A tryptophan sits on a helix of the bacterial Thoeris protein ThsB (a TIR-like domain-containing protein), in the patch where this nanobody is modelled to dock. All structures and outcomes here are computed predictions, untested by experiment.

Target sequence: MAYKNKVYVSMDADNDLRYYYLMKAWKQSDYTSFNFYDAHDINNIYDKSEASIKAGLQERFRKTKVFVLLVGEHTKYMYKYVRWEIEQAIKRKIPCIVVNLNGKRSEDQNRCPALMRDNLAVHISFNAKILQYALENWPEFDEKCRKEGKTGAYYYKENVYEKLGMY

Starting nanobody: QVQLQESGGGLVQAGGSLRLSCVASGRISRKTLWVWFRQAPGKERKFVAAIYEGLTNYAESVKGRFTISRDNAKNTVHLQMNSLKPEDTAVYYCHSKDTDTDDEYWGKGTQVTVSS

Numbering is sequential along each chain, not by an antibody scheme. Every swap is in the nanobody, and each trial is compared with the parent sequence, the best design so far.

## Trial 1

In CDR2, Ala50 grazes target Leu22 and Ala25, while Leu55 rests against target Arg18, Tyr19 and Leu22. What does Ala50→Tyr/Leu55→Ile do?

It ranks far worse, with no reliable docking. Tyrosine may crowd the helix, though either swap could be responsible.

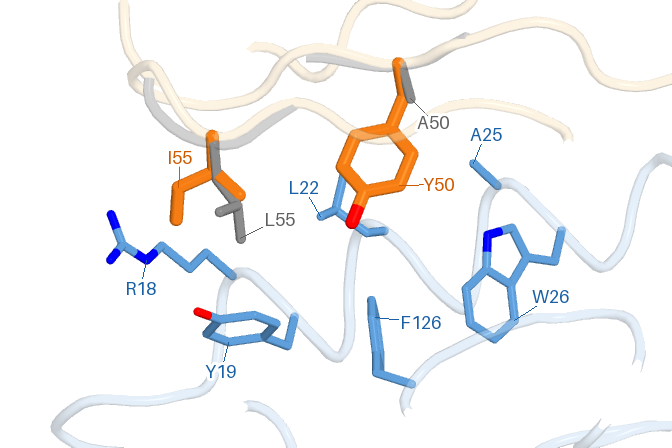
Ala50→Tyr/Leu55→Ile near target Arg18, Tyr19, Leu22 and Ala25, with old side chains gray, new ones orange and target residues blue. Here and below, any dashes link polar atoms that lie close in one sampled model; a bond that most other predictions lack is treated as absent in the text.

## Trial 2

Tyr52, also in CDR2, lies against target Arg18 and Tyr21, near Leu55. How does Tyr52→Val/Leu55→Phe fare?

It comes out far behind in the prediction and has no settled placement. Both side chains stay hydrophobic, so shape may matter here.

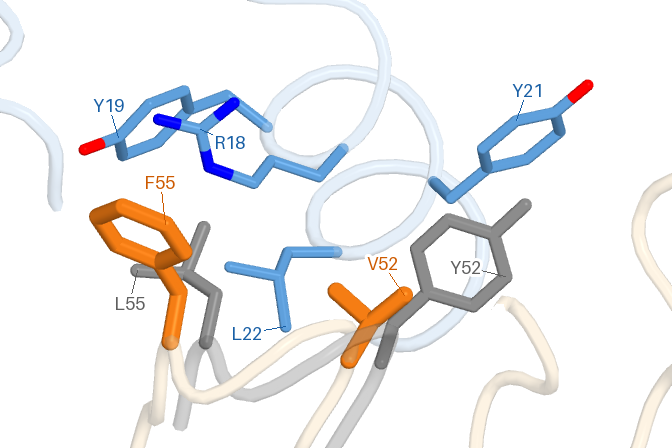
Tyr52→Val/Leu55→Phe beside target Arg18, Tyr19, Tyr21 and Leu22.

## Trial 3

Leu33 in CDR1 touches target Ala25. What follows from Leu33→Phe/Tyr52→Phe, which also alters the ring facing target Arg18 and Tyr21?

The modelled interface deteriorates sharply, leaving no dependable contacts. Position 52 loses only a hydroxyl, so extra bulk at 33 is a plausible but unisolated cause.

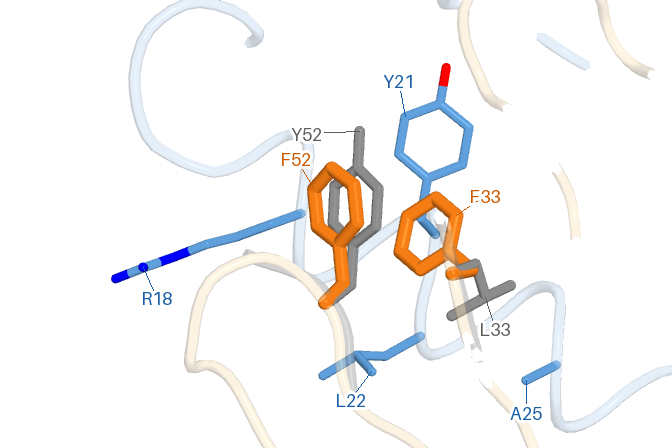
Leu33→Phe/Tyr52→Phe with target Arg18, Tyr21, Leu22 and Ala25.

## Trial 4

Tyr52 and CDR3's Thr99 both contact target Tyr21. What happens with Tyr52→Trp/Thr99→Leu?

The variant ranks far worse, and its position is uncertain. Two larger side chains may compete for room around one target ring.

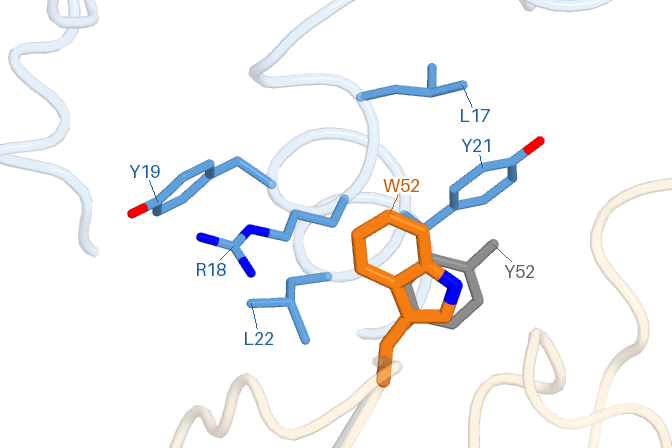
Tyr52→Trp near target Arg18, Tyr21 and Leu22.

## Trial 5

Ala50 and Leu55 share target Leu22 as a neighbour. How do the flexible chains of Ala50→Met/Leu55→Met fare there?

They come out far behind, without a convincing complex. Flexibility apparently cannot make up for changing size and shape at this pair.

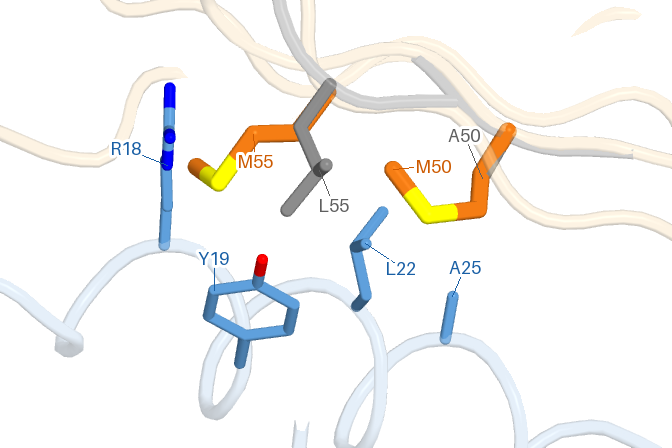
Ala50→Met/Leu55→Met beside target Arg18, Tyr19, Leu22 and Ala25.

## Trial 6

Asn57 in CDR2 touches target Leu22 and hydrogen-bonds to target Trp26. Lys97 in CDR3 sits near the like-charged target Lys24. What does Asn57→Asp/Lys97→Phe do?

The modelled interface improves, making this the parent sequence. Asp57 keeps both contacts and also leans on Trp26, while Phe97 meets Tyr21 and Lys24. Replacing repulsion with packing probably helps, and a carboxylate suits tryptophan's NH donor, but the credit cannot be divided. The nanobody's Asp102 now lies near target Asp38, another like-charged pair.

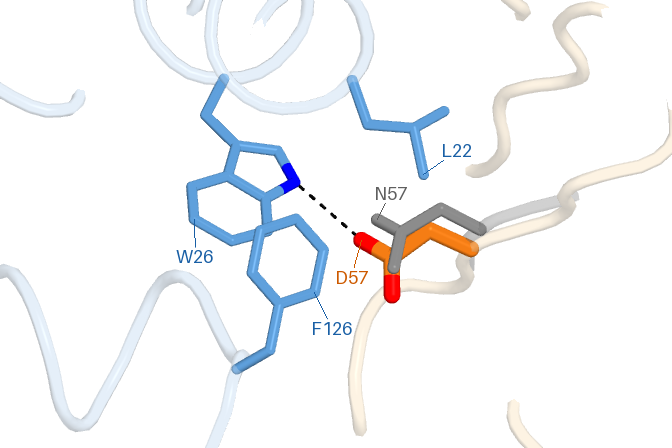
Asn57→Asp with target Leu22, Trp26 and Phe126.

## Trial 7

Leu33 now touches target Tyr21 and Ala25, and Ala50 still brushes target Leu22 and Ala25. What comes of Leu33→Gly/Ala50→Ile?

It ranks far worse and cannot be placed reliably. Glycine removes a packing side chain, and isoleucine may not fit where alanine does.

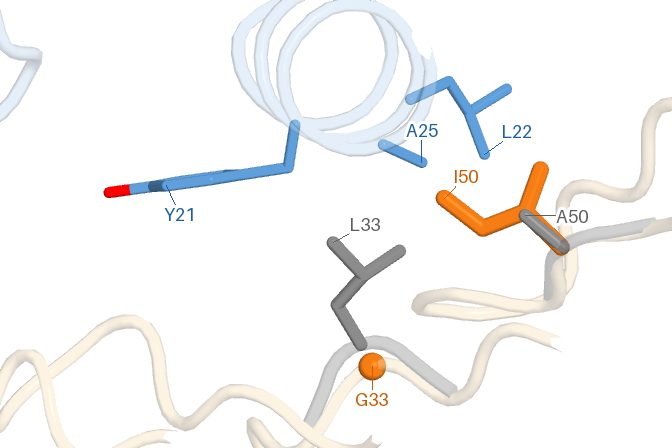
Leu33→Gly/Ala50→Ile near target Tyr21, Leu22 and Ala25.

## Trial 8

What happens when Ala50→Gln/Leu55→Glu puts polar groups at the two positions flanking target Leu22?

The design falls far behind in the prediction, its docking unresolved. Burying polar groups could be costly, but hydrophobic replacements fare badly too, suggesting a problem of fit.

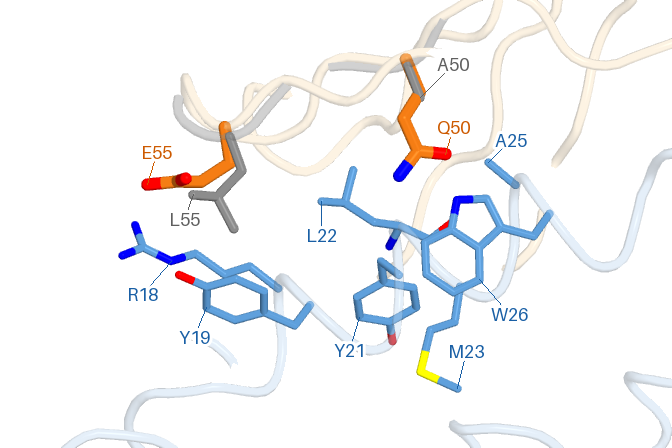
Ala50→Gln/Leu55→Glu among target Arg18, Tyr19, Leu22 and Ala25.

## Trial 9

Tyr52 contacts target Arg18 and Tyr21. Asp102 in CDR3 hydrogen-bonds to target His40 while lying near Asp38. How does Tyr52→Leu/Asp102→Asn rank?

It ranks far worse. Leu52 keeps both partners, Asn102 has no lasting contact, and framework Lys46 reaches target Tyr31. These changes do not clearly explain so large a drop.

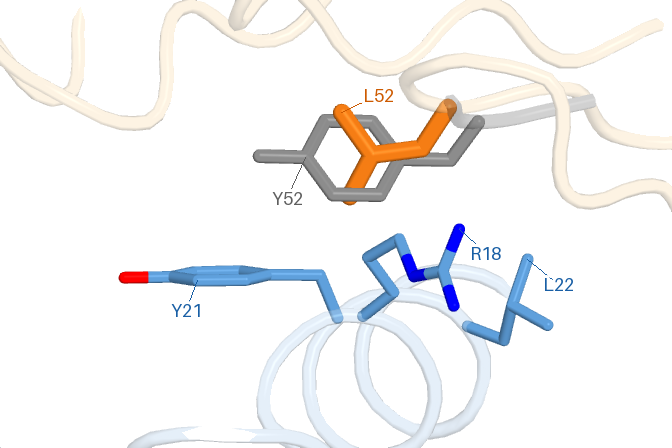
Tyr52→Leu beside target Arg18, Tyr21 and Leu22.

## Trial 10

Leu33 covers target Tyr21 and Ala25, and Leu55 covers target Arg18, Tyr19 and Leu22. What does Leu33→Arg/Leu55→Trp do?

The modelled interface deteriorates badly, with no trustworthy arrangement. A long charged chain and a bulky ring may both be poor substitutes for compact leucines.

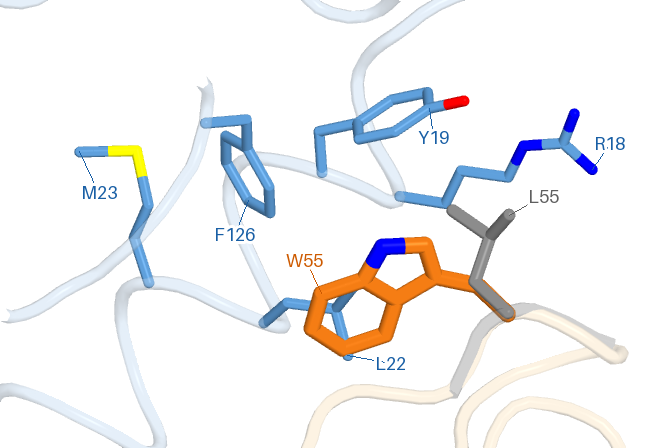
Leu55→Trp near target Arg18, Tyr19 and Leu22.

## Trial 11

Val35 in CDR1 touches target Ala25, whereas Asp100 in CDR3 has no regular partner. What follows from Val35→Thr/Asp100→Ile?

The ranking is about level, and the parent sequence stays. Thr35 only skims Ala25, and Ile100 remains unengaged. Lys46 meets target Tyr31, while Glu44 and Asp102 no longer sit near target Asp30 and Asp38. Small gains and losses may cancel.

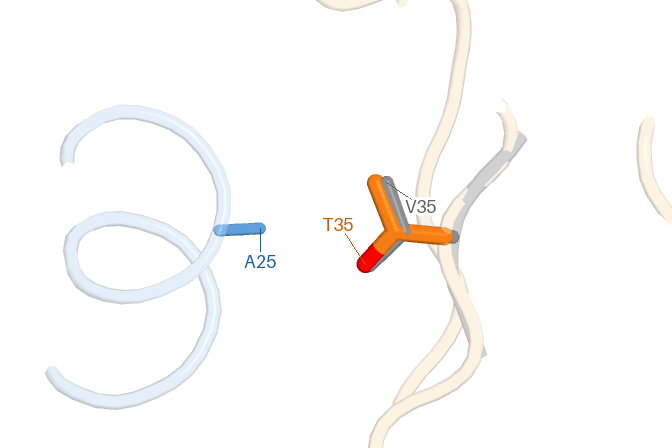
Val35→Thr with target Ala25.

## Trial 12

With Tyr52 against target Arg18 and Tyr21, and Asp102 near target Asp38 and His40, how does Tyr52→Ile/Asp102→Thr fare?

It comes out ahead in the prediction and becomes the parent sequence. Ile52 keeps both partners and adds Leu22, Thr102 makes no persistent contact, and the backbone of framework Arg45 hydrogen-bonds to target Ser29. Trial 9 also removes the charge at 102, so the difference may lie in isoleucine's branching, though neither swap is tested alone.

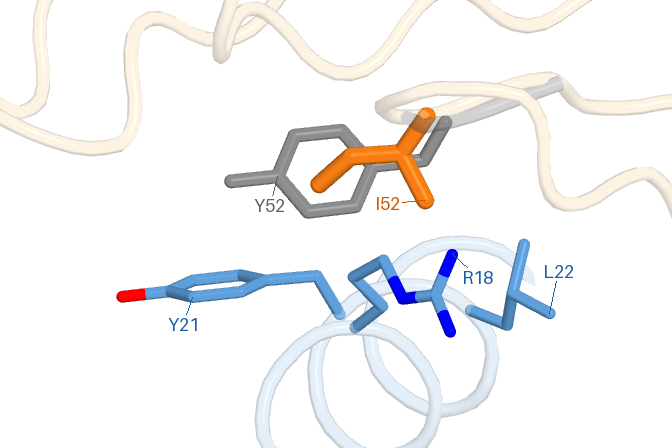
Tyr52→Ile beside target Arg18, Tyr21 and Leu22.

## Trial 13

His95 and Glu104 in CDR3 both hydrogen-bond to target Gln28, and His95 also rests against it. What does His95→Arg/Glu104→Pro do?

It ranks worse. Arg95 hardly reaches Gln28, and Pro104 loses contact. Phe97 shifts from target Tyr21 to Gln28, Leu33 gains contact with target Ala25, and Glu53 releases target Arg18. Thinner packing around Gln28 and Tyr21 may contribute to the decline.

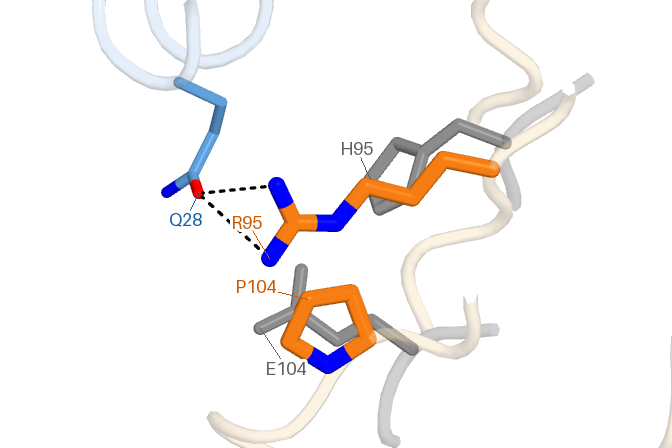
His95→Arg/Glu104→Pro with target Gln28.

## Trial 14

Ile52 and Leu55 together cover target Arg18, Tyr19, Tyr21 and Leu22. What comes of Ile52→Val/Leu55→Lys?

The variant lands far behind in the prediction, with no clear docking. Valine shortens the reach toward the helix, and lysine may be repelled by Arg18.

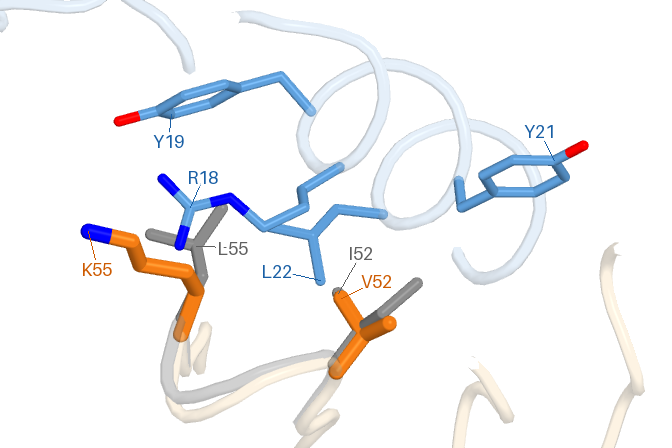
Ile52→Val/Leu55→Lys near target Arg18, Tyr19, Tyr21 and Leu22.

## Trial 15

Glu53 in CDR2 touches target Arg18 and hydrogen-bonds to it through the backbone. Asp57 touches target Leu22 and hydrogen-bonds to Trp26. How does Glu53→Arg/Asp57→Leu fare?

The modelled interface deteriorates greatly, and placement becomes unreliable. Leucine's side chain cannot accept a hydrogen bond, and arginine brings like charge toward Arg18. Either could matter.

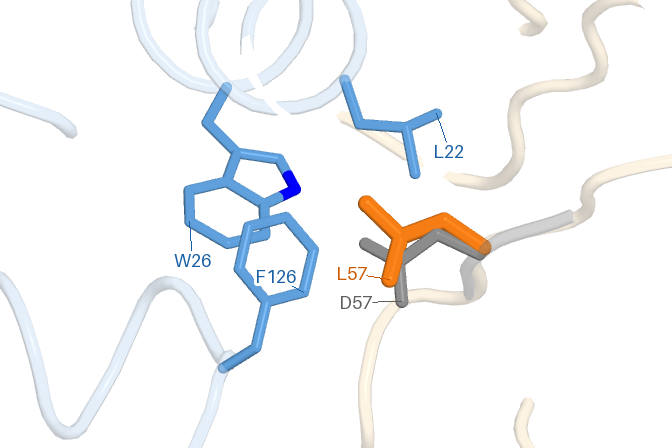
Asp57→Leu with target Leu22, Trp26 and Phe126.

## Trial 16

Glu53 and Leu55 both contact target Arg18. What happens with Glu53→Asp/Leu55→Lys?

It ranks far worse, again without a credible complex. Position 53 keeps its charge, so suspicion falls on losing Leu55, as in trial 14.

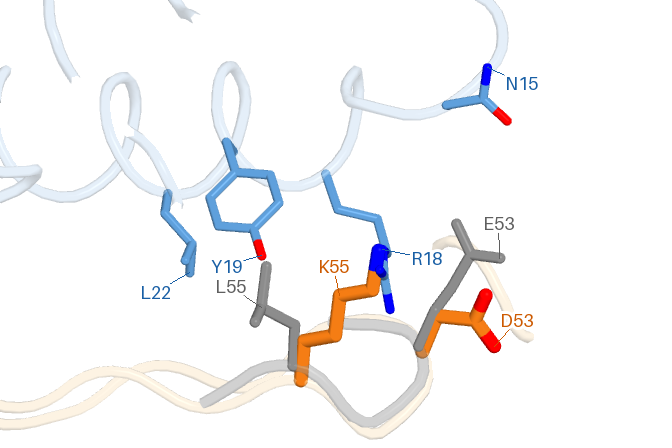
Glu53→Asp/Leu55→Lys beside target Asn15, Arg18, Tyr19 and Leu22.

## Trial 17

His95 lies against target Gln28 and hydrogen-bonds to it, while Thr102 has no stable partner. What does His95→Tyr/Thr102→Lys do?

It ranks better and is carried forward. Tyr95 rests against Gln28, and Lys102 hydrogen-bonds to target Tyr21. The bonds from positions 95 and 104 to Gln28 both disappear, so ring packing, the new bond or both apparently outweigh them.

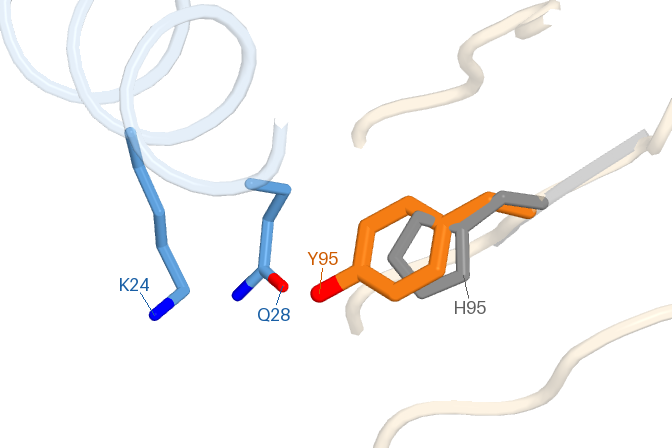
His95→Tyr near target Lys24 and Gln28.

## What the predictions favor

The overall best design comes from trial 17 and carries Tyr52→Ile/Asn57→Asp/His95→Tyr/Lys97→Phe/Asp102→Lys. It ranks far better than the start, although confidence in its modelled interface is only moderate.

Final nanobody: QVQLQESGGGLVQAGGSLRLSCVASGRISRKTLWVWFRQAPGKERKFVAAIIEGLTDYAESVKGRFTISRDNAKNTVHLQMNSLKPEDTAVYYCYSFDTDTKDEYWGKGTQVTVSS

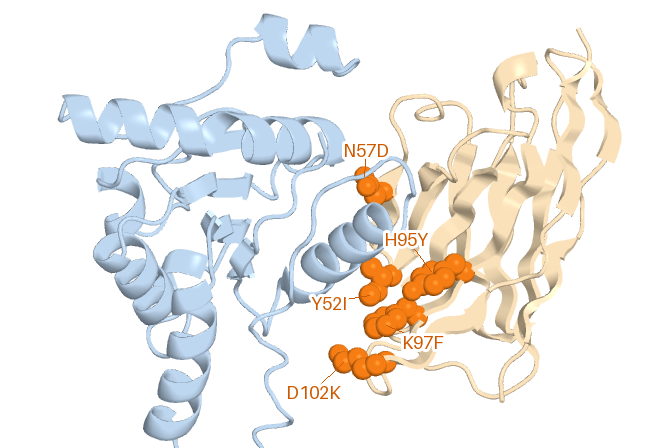
The final complex, with the target pale blue, the nanobody pale orange and side chains that differ from the start as orange spheres.

The predictions favor compact hydrophobic side chains along the target helix: Ile52 and Leu55 over Arg18, Tyr19, Tyr21 and Leu22, with Leu33 and Val35 at Ala25 and a small Ala50 between them. Target Trp26 suits a hydrogen-bond acceptor at 57. In CDR3, they favor aromatic rings at 95 and 97, facing target Gln28, Tyr21 and Lys24, and a long donor at 102 that reaches Tyr21.

The unchanged framework completes the interface. Phe37 meets target Gln28, Phe47 meets target Ala25 and Trp26, Arg45 forms a salt bridge with target Asp30, and Glu60 hydrogen-bonds to target Asn127.

The predictions argue against enlarging Ala50, replacing Leu33 or Leu55, removing the acceptor at 57, or placing positive charge near target Arg18 and Lys24. Every trial pairs two swaps, so each single-position preference remains an inference.